Scientist: Which surface of the Fusarium EthD domain-containing protein does this nanobody cover?

The target sequence is: MAQVLVVYPSGPSFDMDYYLKTHMPLVASKWGPLGLKNYKILNFQEGAPYQVQATLEWESVEVFDKAAANEVAKEIFGDIKNFYNGEPMLLKGPVVAHESVSSS

The starting nanobody is: EVQLVESGGGLVQPGGSLRLSCAASRFYFEFANMYWVRQAPGKGLEWVSEIKAFSGTTKYPDSVKGRFTISRDNAKNTLYLQMNSLRPEDTAVYYCAATPVSHLGYVDPLNPPYRGQGTLVTVSS

Co-folded model of the target and the binder:
């Protein structure tokens, strides 16, 4: 299991409505068949150096790398200009621990 | 396998101009951040220029600002560096460098994931 974090630095405009209603459904439709398992969108608190993060769950980093090299990825990356006018960052790695913590 | 091939280097007199080209292949060039770095004789690598994939933002150090212009042609998978008002201290091997979309979080222009073999620029009378 791996995570891919797409992080959007603060400052440039970000259209969250387009991101949630158009871009992320596009990502799911194109990358779902290629191994994307789920995603979470984080809206950072004001003042952070980043404003938005997508956490994408993948079977492995290798599966993501193949999906990102696939022709369908051109449409995904080419859509970024429609919601964000800055430069995104992308971080990836295997999940080395995933534990539930119970409280009582 | 990612390839970056620089060309256009040569001997030029001070005050002259050169245009460097970098042919890129085997990755989606239009979604990669692209850079020029150089290594002068007896010095380490120096960042020279940057152009971002998505914003198109360009950056230059003070040493070349106003004289050098980075540009890209995504249809031709080619990066350019227009160098004007060349000085003897611009003498160096110039390298094309890339951070493809899969590596966008790894922003170090002096240690990029991919770098070409370089083209020599000599500025001398």
């Amino acid at each position: 299991m791996a995570q891919v974090l797409v992080v959007y630095p603060s400052g440039p405009s970000f259209d969250m409505d387009y991101y949630l209603k158009t871009h992320m459904p596009l990502v799911a439709s194109k990358w779902g068949p290629l191994g994307l398992k789920n995603y979470k969108i984080l809206n950072f608190q004001e003042g952070a150096p980043y404003q938005v993060q997508a956490t994408l769950e993948w079977e492995s980093v290798e599966v993501f790398d193949k999906a990102a090299a696939n022709e369908v990825a051109k449409e995904i990356f080419g859509d970024i200009k429609n919601f964000y006018n800055g430069e995104p960052m992308l971080l990836k790695g295997p999940v080395v621990a995933h534990e539930s913590v119970s409280s009582s | 396998e990612v390839q970056l091939v620089e060309s256009g280097g040569g001997l030029v007199q001070p005050g002259g101009s050169l245009r460097l080209s970098c042919a890129a292949s085997r990755f989606y060039f239009e979604f990669a951040n692209m850079y020029w770095v150089r290594q002068a004789p007896g010095k380490g690598l120096e960042w020279v220029s940057e152009i971002k994939a998505f914003s198109g933002t360009t950056k230059y150090p003070d040493s070349v600002k106003g004289r050098f212009t980075i540009s890209r042609d995504n249809a031709k998978n080619t990066l350019y560096l227009q160098m004007n008002s060349l000085r003897p201290e611009d003498t160096a091997v110039y390298y094309c460098a890339a951070t493809p979309v899969s590596h966008l979080g790894y922003v170090d222009p002096l240690n990029p994931p991919y770098r070409g073999q370089g083209t020599l620029v000599t500025v001398s009378s």

Colleague: It covers a helical patch around target K74 and F77, a loop carrying E87, and the strand from L90 to K92. All structures and outcomes here are computed predictions, with nothing measured. Numbering is sequential along each chain, not by an antibody scheme, and each step is compared with the working design, the best so far.

Scientist: In the nanobody's CDR1, F31 rests against target K74, F77 and G78. Is the F31G variant a stronger binder?

Colleague: No, it's predicted to be far weaker. No reliable pose emerges, but glycine removes the whole ring, which probably leaves that helical patch uncovered.

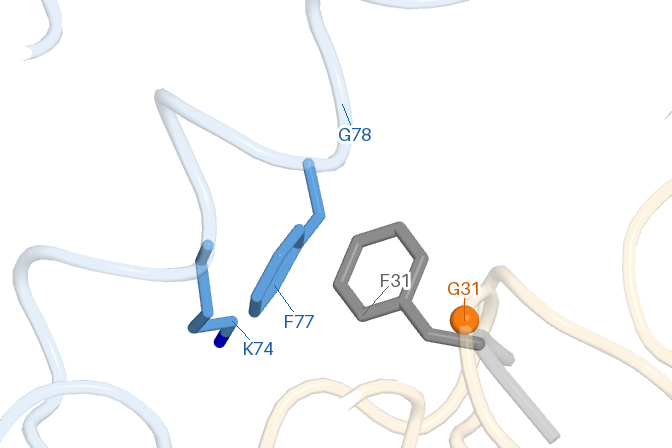
F31G beside target K74, F77 and G78, with the old side chain gray, the new residue orange and target residues blue. The close-ups each come from a single predicted structure, whose polar contacts are dashed; the description keeps to bonds found in a majority of the models.

Scientist: G105 in CDR3 makes a backbone-to-backbone hydrogen bond with target L90. I'm tempted to drop G105D. Would I miss a better binder?

Colleague: No, predicted binding is about the same, so glycine stays. Aspartate keeps the bond, and its side chain apparently adds nothing useful.

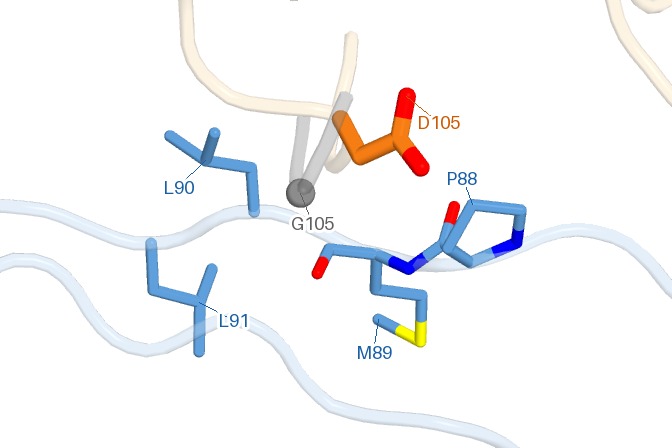
G105D beside target P88, M89, L90 and L91.

Scientist: G105Q replaces that same partner of target L90. Describe the binding consequence.

Colleague: None, by prediction. Glutamine finds no lasting contact, and nanobody Y28 loses its packing against target A69. That suggests the bond to L90 is dispensable.

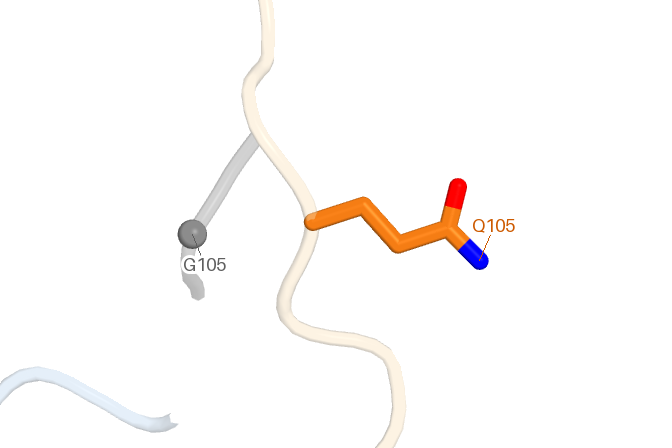
G105Q, with the old binder laid onto the new pose.

Scientist: Nanobody V101 touches target F77. Can I order V101I without worrying about losing binding?

Colleague: Yes, binding is expected to hold steady. Isoleucine meets the same ring, and its extra carbon seems to gain little, so valine stays.

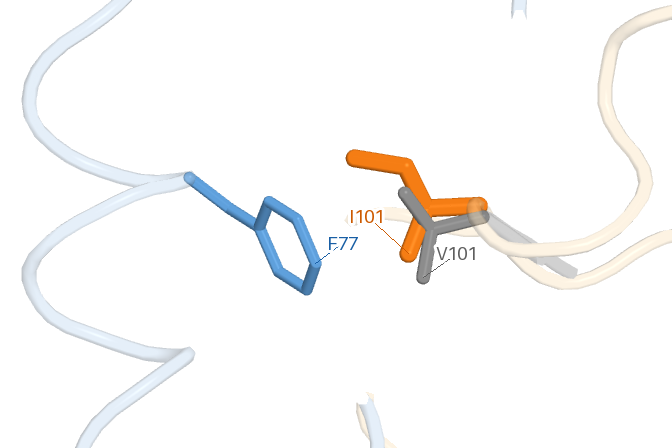
V101I beside target F77.

Scientist: L104 in CDR3 leans on target L90. Is L104V a stronger binder?

Colleague: No, it's modelled as weaker. Its placement is uncertain, but the shorter valine, branched next to the backbone, may reach L90 poorly.

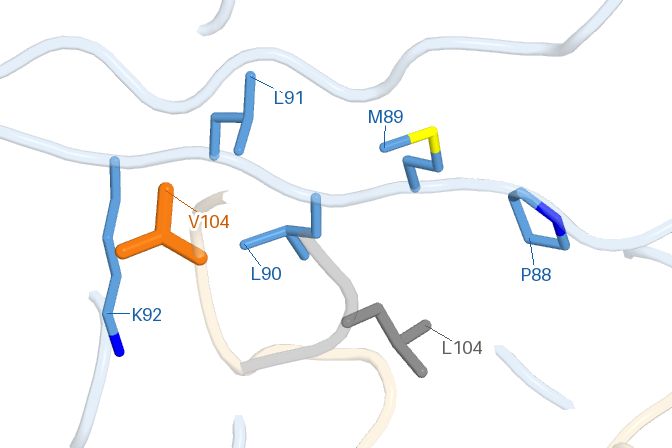
L104V laid onto the earlier pose, beside target P88 through K92.

Scientist: The next step combines Y28Q, F31M and L104I. Y28 touches target A69 and K74 and hydrogen-bonds to the A69 backbone, F31 covers the F77 patch, and L104 meets L90. Would dropping it mean missing a better binder?

Colleague: No, drop it; predicted binding declines, with no dependable pose. Trading two rings for flexible chains may loosen the helical contact, though no single mutation can be blamed.

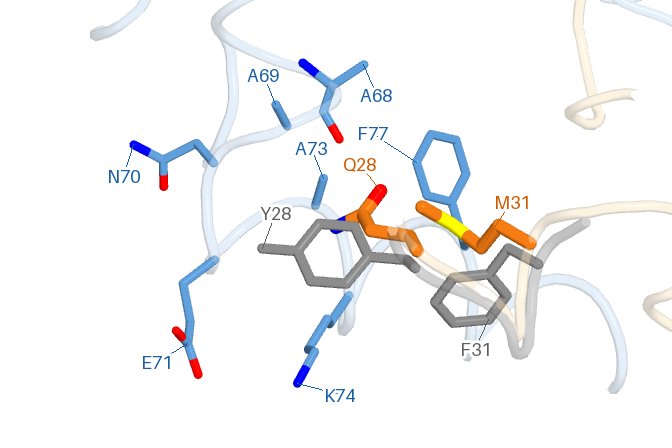
Y28Q and F31M laid onto the earlier pose, near target A69, K74 and F77.

Scientist: In CDR3, S102 has a backbone hydrogen bond to target K92, G105 pairs with L90, and Y106 grazes K92. A verdict on S102F, G105V and Y106D together?

Colleague: Decline, in the prediction. The pose is unresolved, so contacts can't explain it. Added bulk might crowd the target's strand.

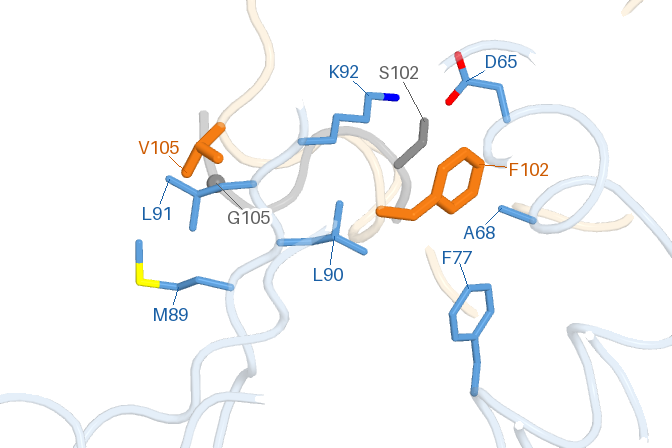
S102F and G105V near target D65, F77, L90 and K92.

Scientist: We're still on the starting nanobody, whose Y28 bonds to the backbone of target A69 and lies against A69 and K74. Can I order Y28F without risking binding?

Colleague: Yes, predicted binding improves greatly, and this becomes the working design. F28 gives up the hydrogen bond but touches target E71 and F77 as well as A69 and K74. Without a hydroxyl that needs a polar partner, the ring probably settles more snugly into the patch.

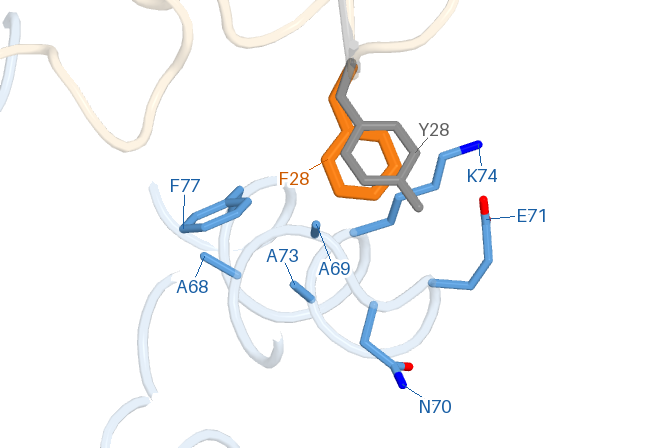
Y28F beside target A69, E71, K74 and F77.

Scientist: F54 in CDR2 now contacts target I80, E87 and P88, with a backbone hydrogen bond to E87. Is F54K stronger?

Colleague: No, it's computed to be much weaker, and no clear pose forms. Lysine might seem a match for E87, but I80 and P88 probably need a broad nonpolar face against them.

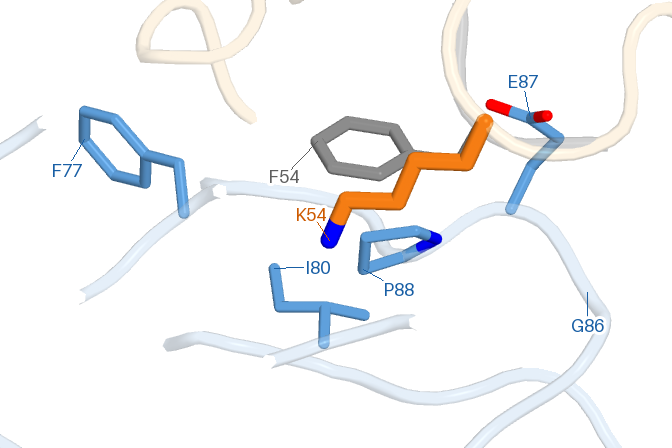
F54K laid onto the earlier pose, near target I80, E87 and P88.

Scientist: Nanobody K52 lies against target E87, A53 brushes it, and F54 spans I80, E87 and P88. Would I miss anything by dropping the K52D, A53S and F54W combination?

Colleague: No, drop it; modelled binding falls sharply. There's no trustworthy pose. Aspartate could repel E87 and tryptophan could be too large, but this step doesn't separate them.

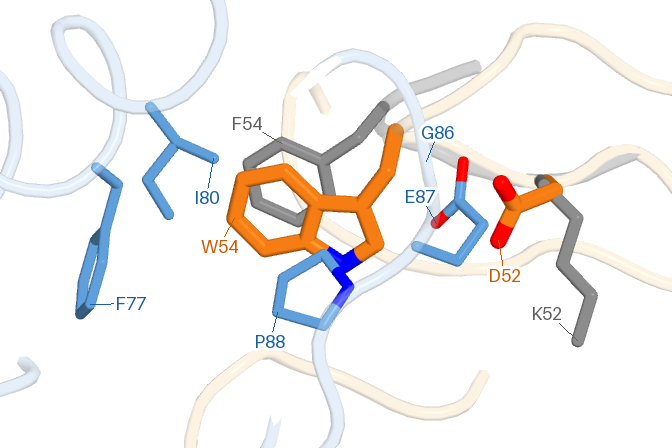
F54W and K52D laid onto the earlier pose, near target I80, E87 and P88.

Scientist: F31K, F54L and S102E change the residues facing target F77, I80 and K92, respectively. Their joint effect?

Colleague: Decline, and the predicted drop is large. The new contacts can't be placed, but losing both aromatic rings is a plausible cause, since the single mutations at those positions also fare badly.

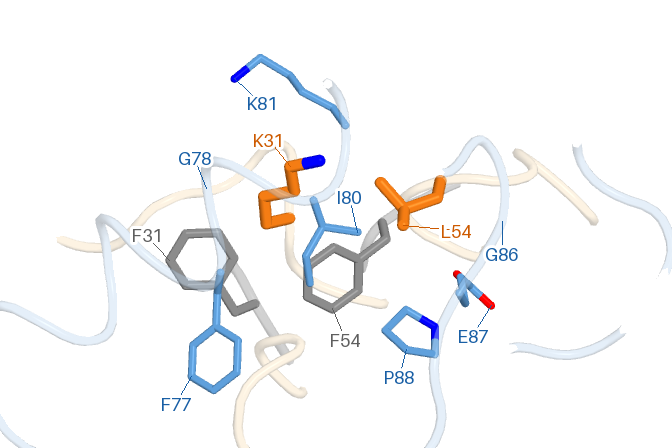
F54L and F31K near target F77, G78, I80 and P88.

Scientist: Nanobody F28 touches target A69, E71, K74 and F77, V101 meets F77, and H103 skims L90 and K92. Can I safely order F28N, V101I and H103E together?

Colleague: No, binding is expected to drop. N28 hydrogen-bonds to the backbone of target A68 but packs only against K74. I101 still meets F77, and E103 hardly reaches K92. V101I is neutral in its earlier step, so the lost ring is my main suspect.

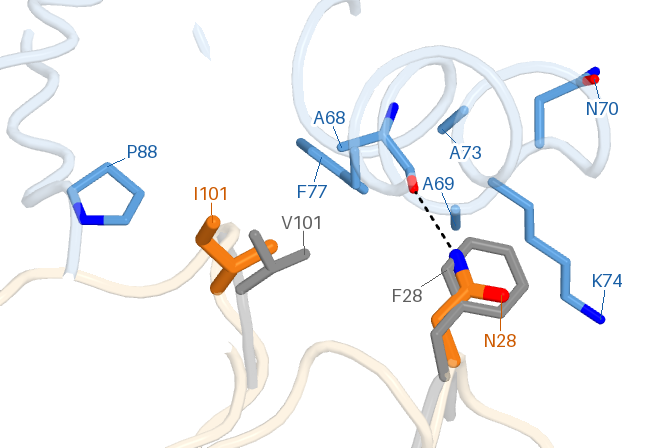
F28N and V101I near target A68, A69, K74 and F77.

Scientist: Nanobody K52 and S55 both contact target E87, S55 with hydrogen bonds, while H103 lightly touches L90 and K92. Is the K52R, S55T and H103E variant stronger?

Colleague: Yes, it's predicted to be stronger, and all three join the working design. R52 forms a salt bridge with target E87, and E103 forms one with K92, despite lying near the like-charged D65. T55 rests on target G86. Nanobody positions 54 and 55 lose their hydrogen bonds to E87, while N33 gains one. Better charge pairing probably outweighs the losses, though the credit belongs to the set.

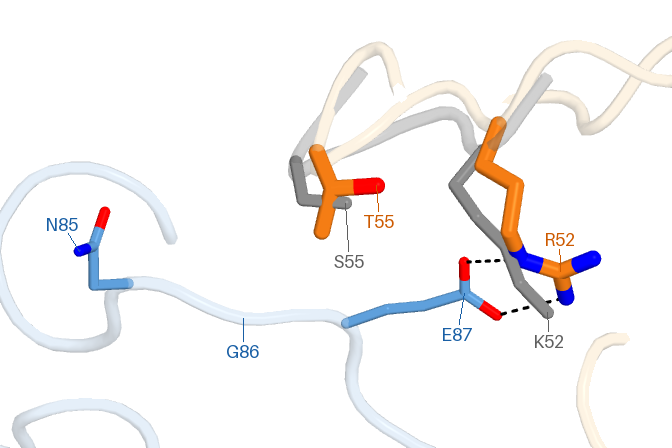
S55T and K52R beside target N85, G86 and E87.

Scientist: In this design, E103 pairs with target K92, and L104 only grazes E87, P88 and L90. Nanobody Y106 lies along K92 and bonds to its backbone. Would skipping the E103G, L104I and Y106L variant cost me a better binder?

Colleague: No, skip it; computed binding declines steeply. I104 gains a backbone-to-backbone bond with target L90 and L106 touches L91, but G103 scarcely meets K92. Losing both the salt bridge and the tyrosine's hold on K92 likely outweighs those gains.

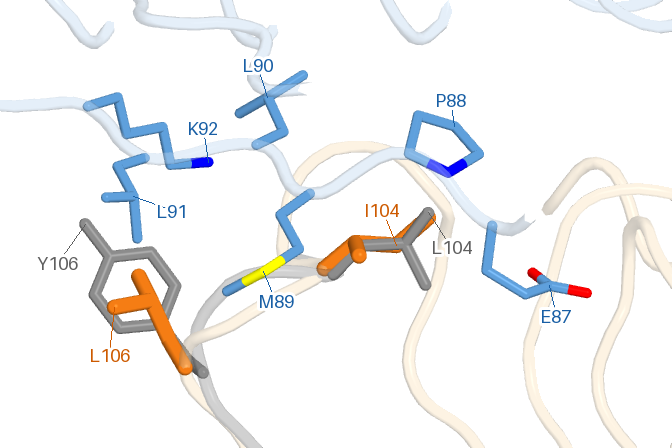
L104I and Y106L near target L90, L91 and K92.

Scientist: F31W changes the ring lying on target K74, F77 and G78. A verdict on the consequence?

Colleague: Decline, predicted to be severe. W31 keeps F77 and G78 but loses K74, and nanobody Y106 loses its bond to the K92 backbone. The larger ring may shift the whole binder. With glycine also faring poorly, this position seems to need a close match in size.

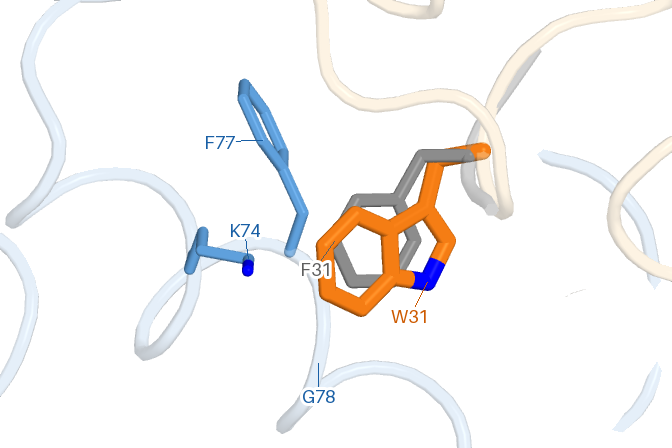
F31W beside target K74, F77 and G78.

Scientist: Nanobody F28 sits on the target's helical patch, E30 brushes K74, and Y106 holds K92. Can I order F28N, E30G and Y106D together without losing binding?

Colleague: No, a large loss is predicted, with no settled pose. Removing rings from both the helical and strand contacts could explain it, and glycine may also loosen CDR1.

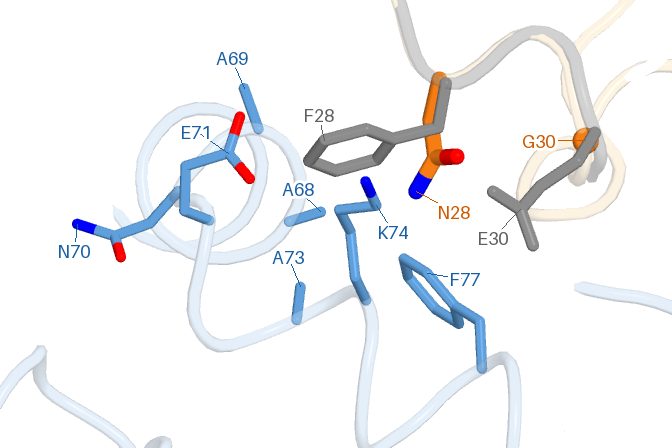
F28N and E30G laid onto the earlier pose, near target A69, E71, K74 and F77.

Scientist: Which design is best overall?

Colleague: The one carrying Y28F, K52R, S55T and H103E. It's predicted to bind far better than the start, with moderate confidence in the modelled interface.

Its sequence is: EVQLVESGGGLVQPGGSLRLSCAASRFFFEFANMYWVRQAPGKGLEWVSEIRAFTGTTKYPDSVKGRFTISRDNAKNTLYLQMNSLRPEDTAVYYCAATPVSELGYVDPLNPPYRGQGTLVTVSS

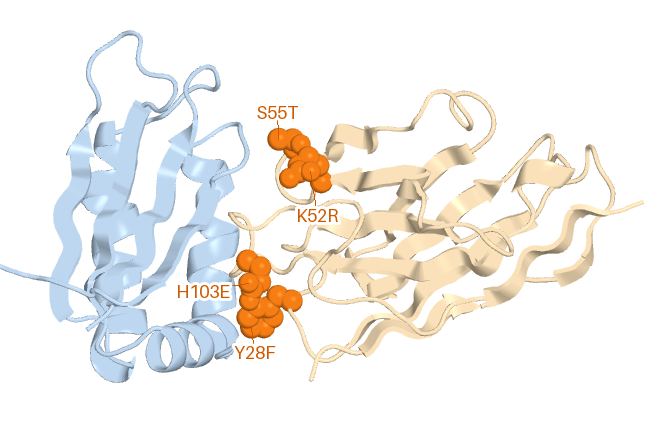
The final complex, with the target pale blue, the binder pale orange and side chains that differ from the start as orange spheres.

Scientist: So what does this target want from a binder?

Colleague: The predictions favor three phenylalanines on the nanobody: F28 and F31 against the target's K74 and F77 patch, and F54 over I80 and P88. Around them they favor complementary charges, R52 facing target E87 and E103 facing K92, supported as a set with T55. Nanobody Y106 also holds K92, leucine is preferred to valine at 104, and valine or isoleucine serves at 101. Position 105 tolerates aspartate or glutamine without benefit.

They argue against replacing the phenylalanines with small, polar or charged residues, or enlarging F31 to tryptophan. At position 28, a well-seated nonpolar ring appears to be worth more than a hydrogen bond to the target's backbone.